# Reading an antibody interface with MutT protein, one side chain after another

Our starting design was an antibody Fv, a heavy and a light variable domain, set against MutT protein. All the structures and binding outcomes here came from computation, not from experiment.

Target sequence: MISIAGITRAARHSDGASSDFDLNPEVVLPGRRVLRDAAVLVGLMDAEEGPRILLTKRSSRLKHHPGQIAFPGGKTEEGETAESAALREASEEVGLSEASVLCHLPSHETVTGFTVTPILAEVPQFDPVPEAGEVAEVFSIPASHLLEPANYTIEARRWRGEWRRYYAVPYGPYYVWGATARILRGLAERVHEDRS

Starting design: VH: QVQLQQSGAELARPGASVKLSCKASGYISTDASVSWVKQRTGQGLEWIGENNTFFEEIYHNEKFRGKATLTADKSSSTAYVQLSSLTSEDSAVYFCARQEMDSTEVYWGQGTLVTVSA VL: DVLMTQTPLSLPVSLGDQASISCRSSQSLLSRGGNNLLEWYLQKPGQSPKLLIYKASNRASGVPDRFSGSGSGTDFTLKISRVEAEDLGVYYCFQTLYLINTFGGGTKLEIK

Folding the sequences together gives this model.
């Protein structure tokens, strides 16, 4: 059985940053670009059947077009820590008033020029308040699903004449992919290694 | 066939902002890459950036970071570029170019003239 | 950024001549997938650019077979076997391998 304590232990043994380029080594970033800081909250909520991971679906106006699924989070402000930014953004986006920070996960560099620090935290039960116009849905997915490497696929689309690959993990009506899936898969690999 | 219709010419004062649009019509999908290209009178083509709506990513020529902000509305198949803090150096024709995901075809808008004068 | 250098800057021709335009990149445009991600565009006076060649050697839809692209890595060539009046304008090479895309400086094809 997966537990918050077990996830936290596995997370503290993490040893590598990730990037949007992990599956696409052909894409070359400018070596001197200034990266902007962002933080996201990887919220673990206890539940009867095991911990769940807090997620959002961004607003979409298209019927039958899924909004992108992401952690609560956003840009850090001047002088702000990653932990403060993740908690502030979670309060704004989902109405979360408190969380207990457990550790930092390895950073993730996006194609769009952000260094994202994922903040692993324990989140108490709360009544979500989705931010109007920004968040269409606040929900959770079992950690047992998201932290199982076998549930991930590698998908591809053609971009600039080449195939671009990305991780995806489906769950019911939800399709988690891109940076969110990459961050979660990294944690899933650590949890899987810790159990063996 | 895909057609791209760009918004009309803009006349602006230094320090102002303008927002240019590029609307796609015809046989189109919901996701594409839309690139923006600047051309000053008598000069070559200069790539500003690309907005890819499938990956939900924006790529910028660093020269234009902070100057140009790329957005899109997938439901109306319209891409936008906002030019801020205008100077005379921003006077140019601005083109959009659209490539559907998984396509080799690239379609171009007619261009929008932006004139910045004191 | 990847620097794209075109030569010549201006190419005066007579109608019916063969024309050849060179593009050199500061870094290889050969992807791990084996493709050279180099495009050629023509911009006629007062018009938007039009794609002629993609992946270094593939003609875009509707482009006459008198246009051909060749080259690999850092050196690329666009050839026009018999120049027609409709071919006059400025030719640009354009690379898409690197995240920051770059145009060459242009080559003006004009009548002698």
């Amino acid at each position: 059985m997966i537990s918050i304590a077990g996830i936290t232990r596995a997370a503290r043994h993490s040893d590598g940053a990730s990037s949007d380029f992990d599956l696409n080594p052909e894409v070359v970033l400018p070596g001197r670009r200034v990266l902007r800081d962002a933080a996201v909250l990887v919220g673990l909520m206890d539940a009867e059947e095991g911990p769940r991971i807090l997620l959002t679906k961004r607003s979409s106006r298209l019927k039958h077009h899924p909004g992108q699924i992401a952690f609560p989070g956003g840009k850090t402000e001047e002088g702000e820590t990653a932990e403060s930014a993740a908690l502030r953004e979670a309060s704004e986006e989902v109405g979360l008033s408190e969380a207990s920070v457990l550790c930092h996960l390895p950073s993730h560099e996006t194609v769009t020029g952000f260094t994202v620090t994922p903040i692993l935290a324990e989140v108490p039960q709360f009544d979500p308040v989705p931010e109007a116009g920004e968040v269409a849905e606040v929900f959770s997915i079992p950690a047992s699903h998201l932290l199982e490497p076998a549930n991930y696929t590698i998908e591809a689309r053609r971009w600039r004449g080449e195939w671009r690959r990305y991780y995806a993990v489906p769950y019911g009506p939800y399709y988690v992919w891109g940076a969110t899936a990459r961050i979660l898969r990294g944690l899933a690999e650590r949890v899987h290694e810790d159990r063996s | 066939q895909v057609q791209l219709q760009q918004s009309g010419a803009e006349l602006a004062r230094p320090g102002a902002s303008v927002k240019l649009s590029c609307k796609a019509s015809g046989y189109i999908s919901t996701d594409a890459s839309v690139s923006w290209v600047k051309q000053r009178t008598g000069q070559g083509l200069e790539w500003i950036g690309e907005n890819n709506t499938f990956f939900e990513e924006i790529y910028h020529n660093e020269k234009f970071r902070g100057k140009a902000t790329l957005t899109a509305d997938k439901s109306s198949s319209t891409a936008y570029v906002q030019l801020s803090s205008l100077t005379s150096e921003d006077s140019a024709v601005y083109f959009c170019a659209r490539q559907e995901m998984d396509s080799t075809e690239v379609y171009w808008g007619q261009g929008t003239l932006v004139t910045v004068s004191a | 950024d990847v620097l794209m250098t075109q030569t010549p800057l201006s190419l005066p021709v007579s109608l019916g001549d063969q024309a050849s335009i060179s593009c050199r990149s500061s870094q290889s445009l050969l992807s791990r997938g084996g493709n050279n991600l180099l495009e050629w565009y023509l911009q006629k006076p007062g018009q938007s650019p039009k794609l002629l060649i993609y992946k270094a050697s593939n003609r875009a839809s509707g482009v006459p077979d008198r246009f051909s692209g060749s080259g690999s890595g850092t050196d690329f060539t666009l050839k026009i076997s018999r120049v027609e009046a409709e071919d006059l304008g400025v030719y640009y090479c354009f690379q898409t391998l690197y995240l920051i895309n770059t145009f060459g400086g242009g080559t003006k094809l004009e009548i002698k």

Numbering runs sequentially along each chain, without an antibody numbering scheme. Binder residues are labelled heavy or light, and unlabelled residues belong to the target.

The Fv sat across the target's R157 to Y166 stretch, two strand segments joined by a turn at R160 and G161. In CDR-H2, heavy F54 and F55 lay against a largely aromatic patch, while heavy E50 and E57 formed salt bridges with R160 and R164. From CDR-H3, heavy D102 paired with R157. CDR-L1 hydrogen-bonded to E162, and CDR-L3 met R160 and V28.

Each round altered the incumbent, the best design up to that point, and was judged against it.

## 1. Light Y98W

With light Y98W, in CDR-L3, the modelled interaction got stronger. The tyrosine had rested against V28 and hydrogen-bonded through its backbone to R160. Tryptophan instead reached F21, N24, V27, W159, R160 and R164, and nearby light V2 and Q27 picked up P30.

The broader indole ring probably bridged the target's F21 to V27 loop and the strands around R160, a surface offering both nonpolar groups and arginines that suit an aromatic face. This design became the incumbent.

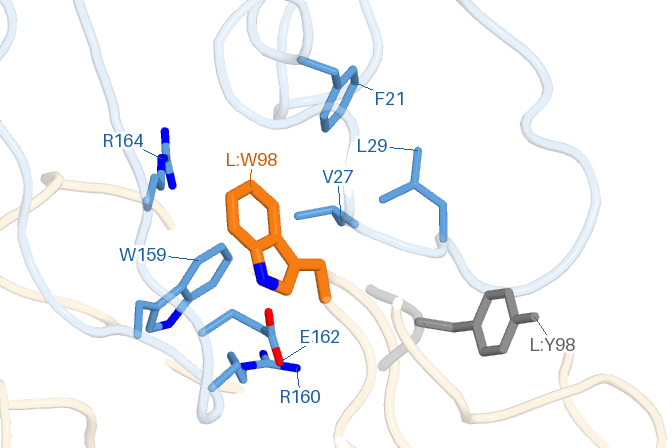
Light Y98W near F21, V27, W159, R160 and R164, with the old binder laid onto the new pose, the old side chain gray, the new one orange and target residues blue. Throughout, dashed lines are the polar contacts of just the one model drawn; the text follows the consensus of the predictions, so the two can differ.

## 2. Light I100T+N101S

The CDR-L3 pair light I100T+N101S was predicted to bind more tightly. Isoleucine at light 100 had touched P30, whereas threonine made a backbone hydrogen bond to R160. Serine at light 101 kept the asparagine's hydrogen bond to R160, and light W98 gained one to the backbone of W159.

Smaller polar side chains may have let the loop settle around R160, although neither substitution was tested alone. Both were carried forward.

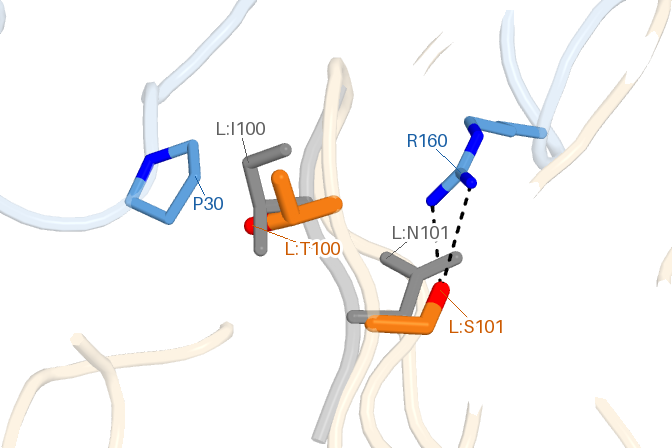
Light I100T+N101S beside P30 and R160.

## 3. Heavy E56D+light W98Y

Heavy E56D+light W98Y made the modelled interaction much weaker. In CDR-H2, the glutamate had lain along L62, H65 and Q68 and hydrogen-bonded to H65, while the shorter aspartate only grazed Q68. Tyrosine at light 98 fell back to V28 and a backbone bond with R160.

Given round 1, losing the indole probably contributed, leaving the aspartate's share uncertain. The incumbent stayed.

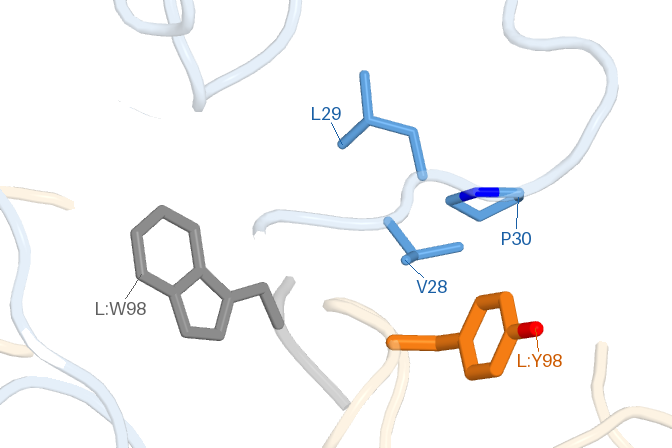
Light W98Y near V28, L29 and P30, with the old binder laid onto the new pose.

## 4. Heavy F54D+M101V

Predicted binding was also far weaker for heavy F54D+M101V. Phenylalanine had touched R157 and Y166, and aspartate gave up Y166 while forming a salt bridge and a backbone hydrogen bond with R157. In CDR-H3, methionine had leaned on R157, but valine merely brushed R158.

Heavy D102 lost its own salt bridge to R157, so the new charge pair seems to have replaced an existing one while nonpolar contact shrank. We kept the incumbent.

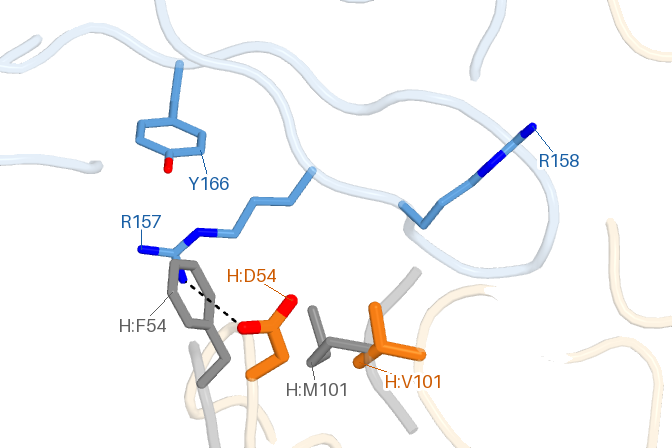
Heavy F54D+M101V with R157, R158 and Y166.

## 5. Heavy N52W+E57Q

Heavy N52W+E57Q, both in CDR-H2, was predicted to bind much more weakly. The asparagine had sat at the edge of W159, and the glutamate had touched T112 and paired with R164.

The variant could not be placed reliably, so its contacts were unknown. Crowding by tryptophan and loss of the negative charge were both plausible causes, and neither substitution was retained.

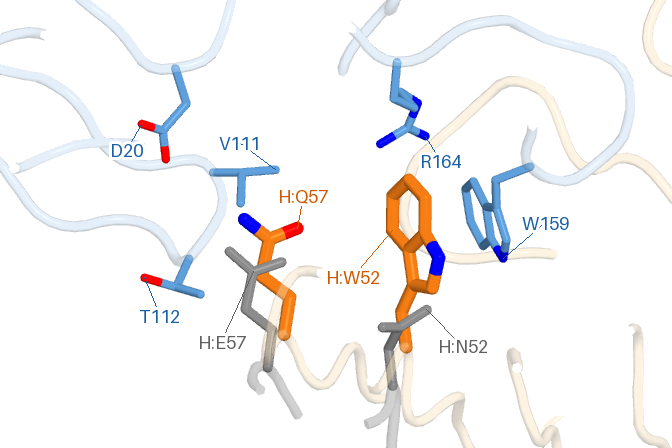
Heavy N52W+E57Q near V111, T112, W159 and R164.

## 6. Heavy T53L

After heavy T53L, the modelled interaction was essentially unchanged. Threonine and leucine both rested against L62. Elsewhere, heavy D31 gained a salt bridge to R157 and light L37 lost touch with G161.

This CDR-H2 position apparently accepted a larger nonpolar side chain without rewarding it, and the incumbent kept its threonine.

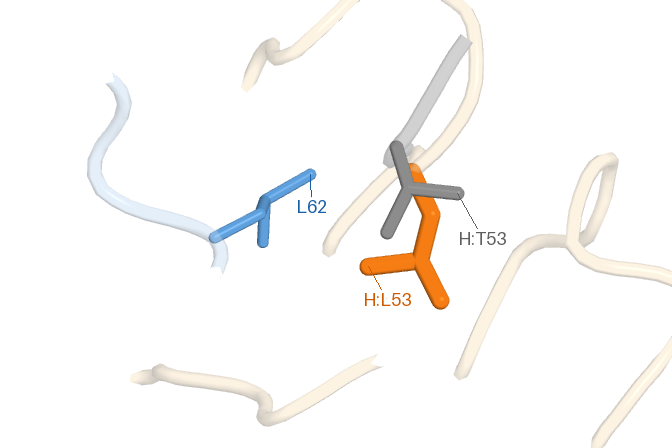
Heavy T53L next to L62.

## 7. Light W98Y+S101A

The modelled interaction weakened sharply with light W98Y+S101A. Tyrosine lay along V28, L29 and P30, away from the indole's site by F21 and W159. Alanine, lacking a hydroxyl, could not keep the serine's hydrogen bond to R160.

Light V2 and Q27 also let go of P30. Both substitutions removed contacts, so we could not divide the cost between them, and the incumbent stood.

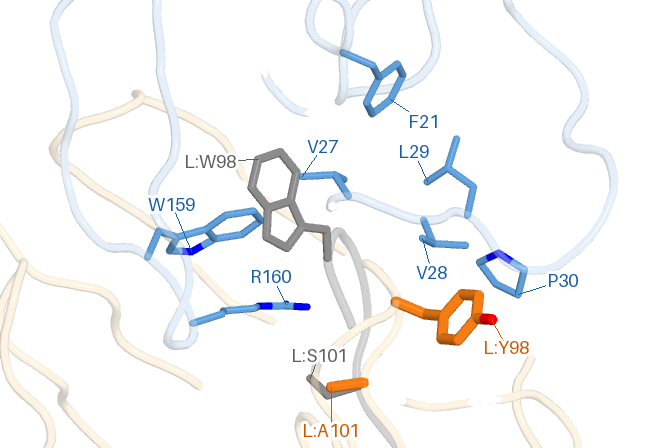
Light W98Y+S101A among F21, V28, P30, W159 and R160.

## 8. Heavy N52E+light L99I

Heavy N52E+light L99I gave much weaker predicted binding and was dropped. Glutamate, like asparagine, hardly met W159. In CDR-L3, leucine had touched L29, P30, R33 and V111 and made a backbone bond to R160, whereas isoleucine contacted just L29 and W159.

Heavy E50 also lost its hydrogen bond to W159. An unpaired acid so near heavy E50 may have been unfavorable, but the change in branching at light 99 could have mattered too.

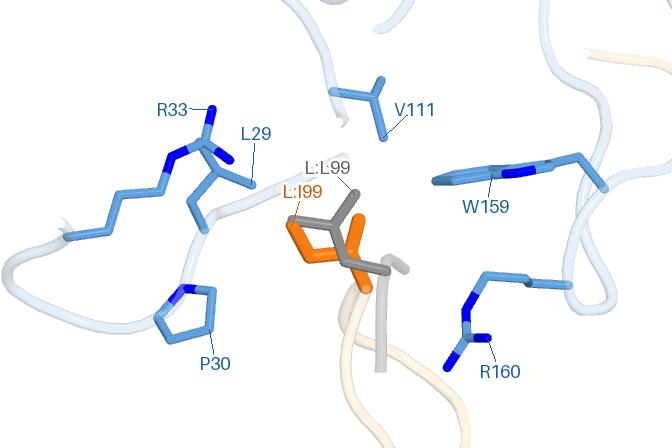
Light L99I amid L29, P30, R33, V111, W159 and R160.

## 9. Heavy E50R+light S31R

For heavy E50R+light S31R, the modelled interaction was far weaker. Heavy E50 had hydrogen-bonded to W159 and paired with R160, while light S31, in CDR-L1, had hydrogen-bonded to E162.

No dependable arrangement of the complex emerged. We could only infer that an arginine facing R160 would turn attraction into repulsion, and that another might crowd the serine's place. The incumbent remained.

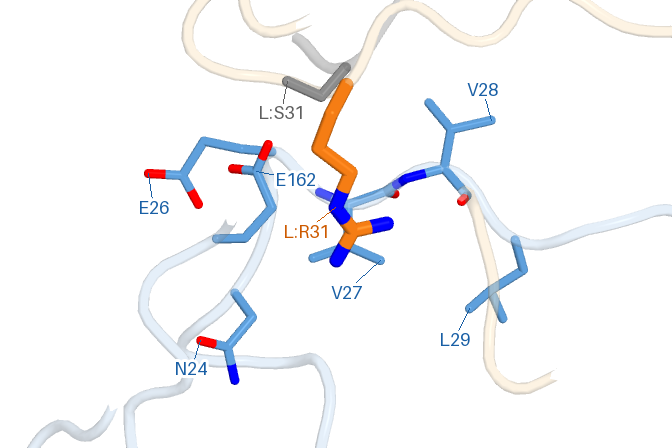
Light S31R near E26, V27, V28 and E162, with the variant laid onto the earlier design's pose.

## 10. Light L99Y

Light L99Y, on its own, was predicted to bind more weakly. Tyrosine kept the leucine's contacts with P30 and R33 but lost L29, V111 and the backbone bond to R160.

Hydrogen bonds from heavy E50, heavy D102 and light W98 to the W159 and R158 region disappeared too. That suggested the bulky ring had disturbed how the surrounding loops sat, and it was not adopted.

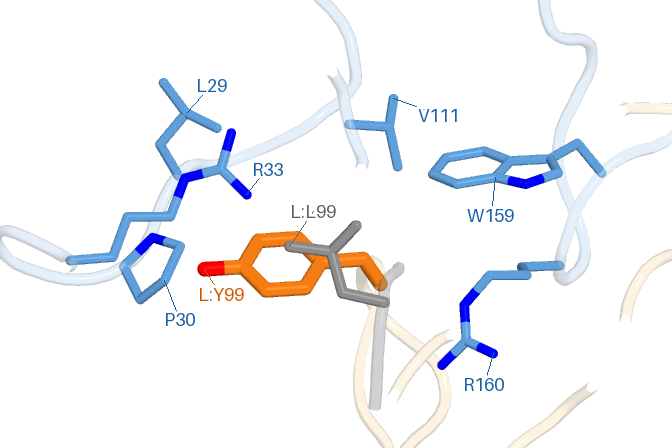
Light L99Y near L29, P30, R33, V111 and R160.

## 11. Heavy D102P+light L37N

A large loss in predicted binding followed heavy D102P+light L37N. The aspartate had paired with R157 and hydrogen-bonded to the backbone of R158, while proline simply rested against R158. In CDR-L1, leucine had covered G161, and asparagine made only glancing contact with R160 and E162.

Proline offers neither a charge nor a backbone NH, which made it a plausible source of the loss, though it was not isolated. The incumbent held.

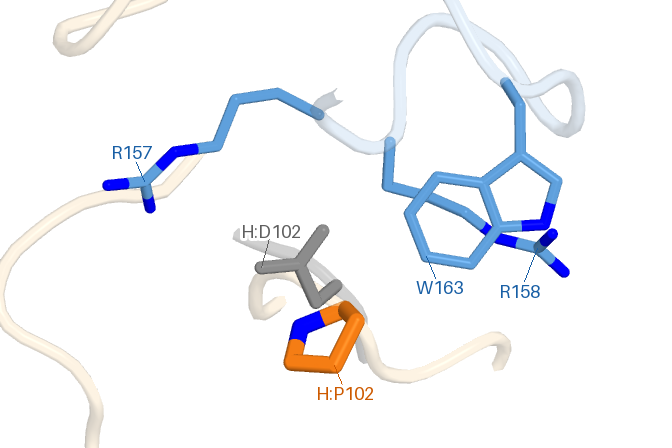
Heavy D102P beside R157, R158 and W163.

## 12. Heavy F55I+light N35Q

With heavy F55I+light N35Q, the modelled interaction became much weaker. Heavy F55 had nestled among W159, R164, Y166 and W177, with a backbone bond to Q68. Light N35, in CDR-L1, had hydrogen-bonded to E162.

The variant's position on the target was too uncertain to read contacts from. Isoleucine may have been a poor substitute for a flat ring in that aromatic pocket, or glutamine too long for E162. We carried neither forward.

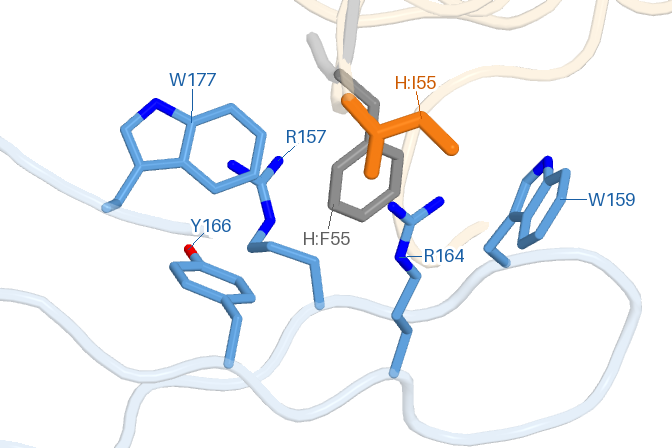
Heavy F55I by W159, R164, Y166 and W177, with the variant laid onto the earlier design's pose.

## 13. Heavy T53S+light W98Y

Heavy T53S+light W98Y was predicted to bind far more weakly. Serine, one methyl group smaller than threonine, left L62 and scarcely reached H65. Tyrosine again exchanged the indole's broad footprint for V28 and a backbone bond to R160.

The recurring tyrosine was the likelier cause, so this round said little about serine itself. The incumbent was unchanged.

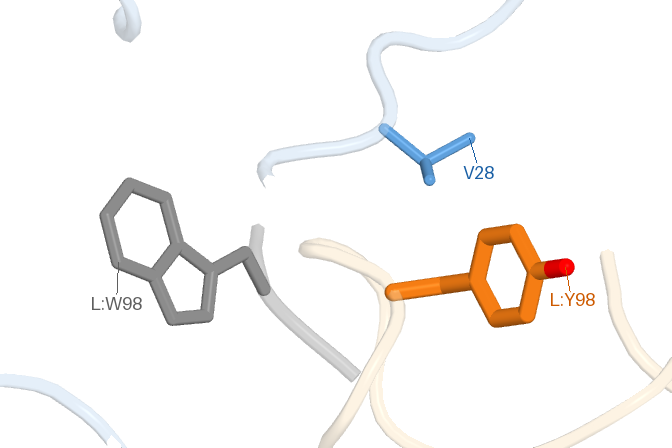
Light W98Y near V28, with the old binder laid onto the new pose.

## 14. Light T96I+W98Y

Light T96I+W98Y, both in CDR-L3, greatly weakened the modelled interaction. Threonine had only skimmed R160, whereas isoleucine lay against it and made a backbone hydrogen bond. Tyrosine at light 98 had nothing but its own backbone bond to R160.

Whatever the isoleucine added, it apparently could not make up for the missing indole, and the pair was set aside.

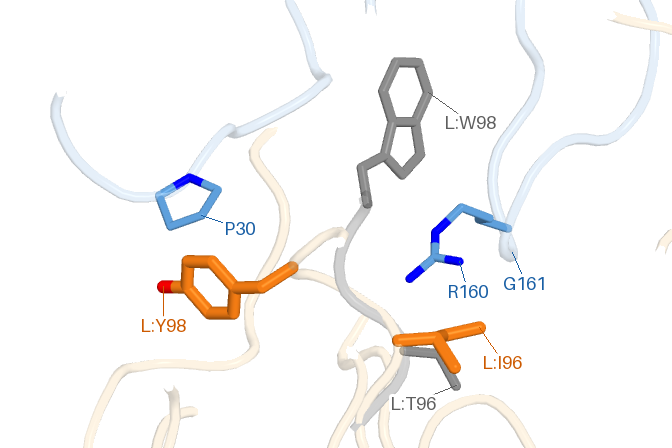
Light T96I+W98Y with P30, R160 and G161, the old binder laid onto the new pose.

## 15. Heavy F54P+light L30S

Predicted binding was much weaker with heavy F54P+light L30S. Proline lost the phenylalanine's side-chain contacts with R157 and Y166, making only a backbone bond to R157. In CDR-L1, leucine had been marginally in touch with V28, and serine had no consistent partner.

As in round 4, removing heavy F54 coincided with loss of the salt bridge between heavy D102 and R157. The ring may have helped position that arginine, although both rounds included a second substitution. We stayed with the incumbent.

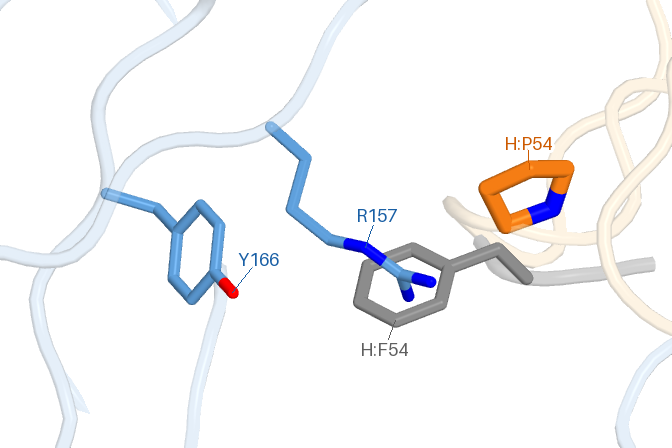
Heavy F54P beside R157 and Y166.

## 16. Heavy E56G+light L99T

Heavy E56G+light L99T was predicted to bind more tightly. Glycine surrendered the glutamate's side-chain contacts with L62, H65 and Q68, but formed a backbone-to-backbone hydrogen bond with H65. Its neighbors joined in: heavy F55 made a backbone bond to H65, heavy E57 touched H65, and heavy I58 reached H64.

Threonine at light 99 only brushed its surroundings, so its contacts did not explain the gain. Glycine's small size and flexibility may have let CDR-H2 lie closer along the target's loop, but the credit belonged to the pair, which became the incumbent.

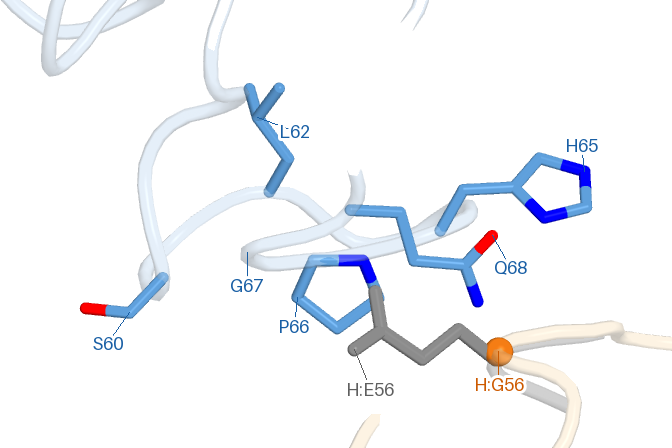
Heavy E56G alongside L62, H65, P66 and Q68.

## The resulting design and what the target wants

The best design overall came from round 16 and carried heavy E56G with light Y98W+L99T+I100T+N101S. It was predicted to bind far more tightly than the start, with a confidently modelled interface.

Final design: VH: QVQLQQSGAELARPGASVKLSCKASGYISTDASVSWVKQRTGQGLEWIGENNTFFGEIYHNEKFRGKATLTADKSSSTAYVQLSSLTSEDSAVYFCARQEMDSTEVYWGQGTLVTVSA VL: DVLMTQTPLSLPVSLGDQASISCRSSQSLLSRGGNNLLEWYLQKPGQSPKLLIYKASNRASGVPDRFSGSGSGTDFTLKISRVEAEDLGVYYCFQTLWTTSTFGGGTKLEIK

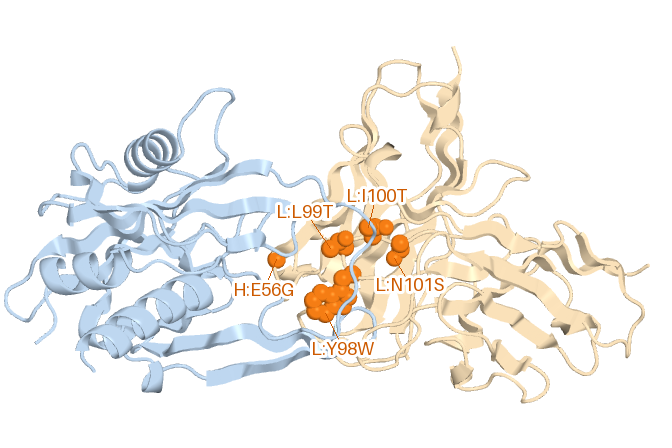
The whole final complex, with the target pale blue, the binder pale orange and the side chains that differ from the start as orange spheres.

The predictions favor tryptophan at light 98, spanning F21, V27, W159 and R164. That was the one gain traced to a single substitution. They also favor small polar residues at light 99 to 101 near R160 and glycine at heavy 56 beside H65, though these were tested in pairs.

With the same caution, they favor keeping aromatic rings at heavy 54 and 55 against Y166 and W177, and acids at heavy 50, 57 and 102 facing R160, R164 and R157. Short hydrogen-bonding side chains at light 31 and 35 appear to suit E162.

They argue against tyrosine at light 98 or 99 and, less directly, against a positive charge at heavy 50, bulk or acid at heavy 52, and proline at heavy 54 or 102. Above all, the predictions favor a binder that covers this target's aromatic patches with rings and meets its arginines with acids, on loops trim enough to sit close.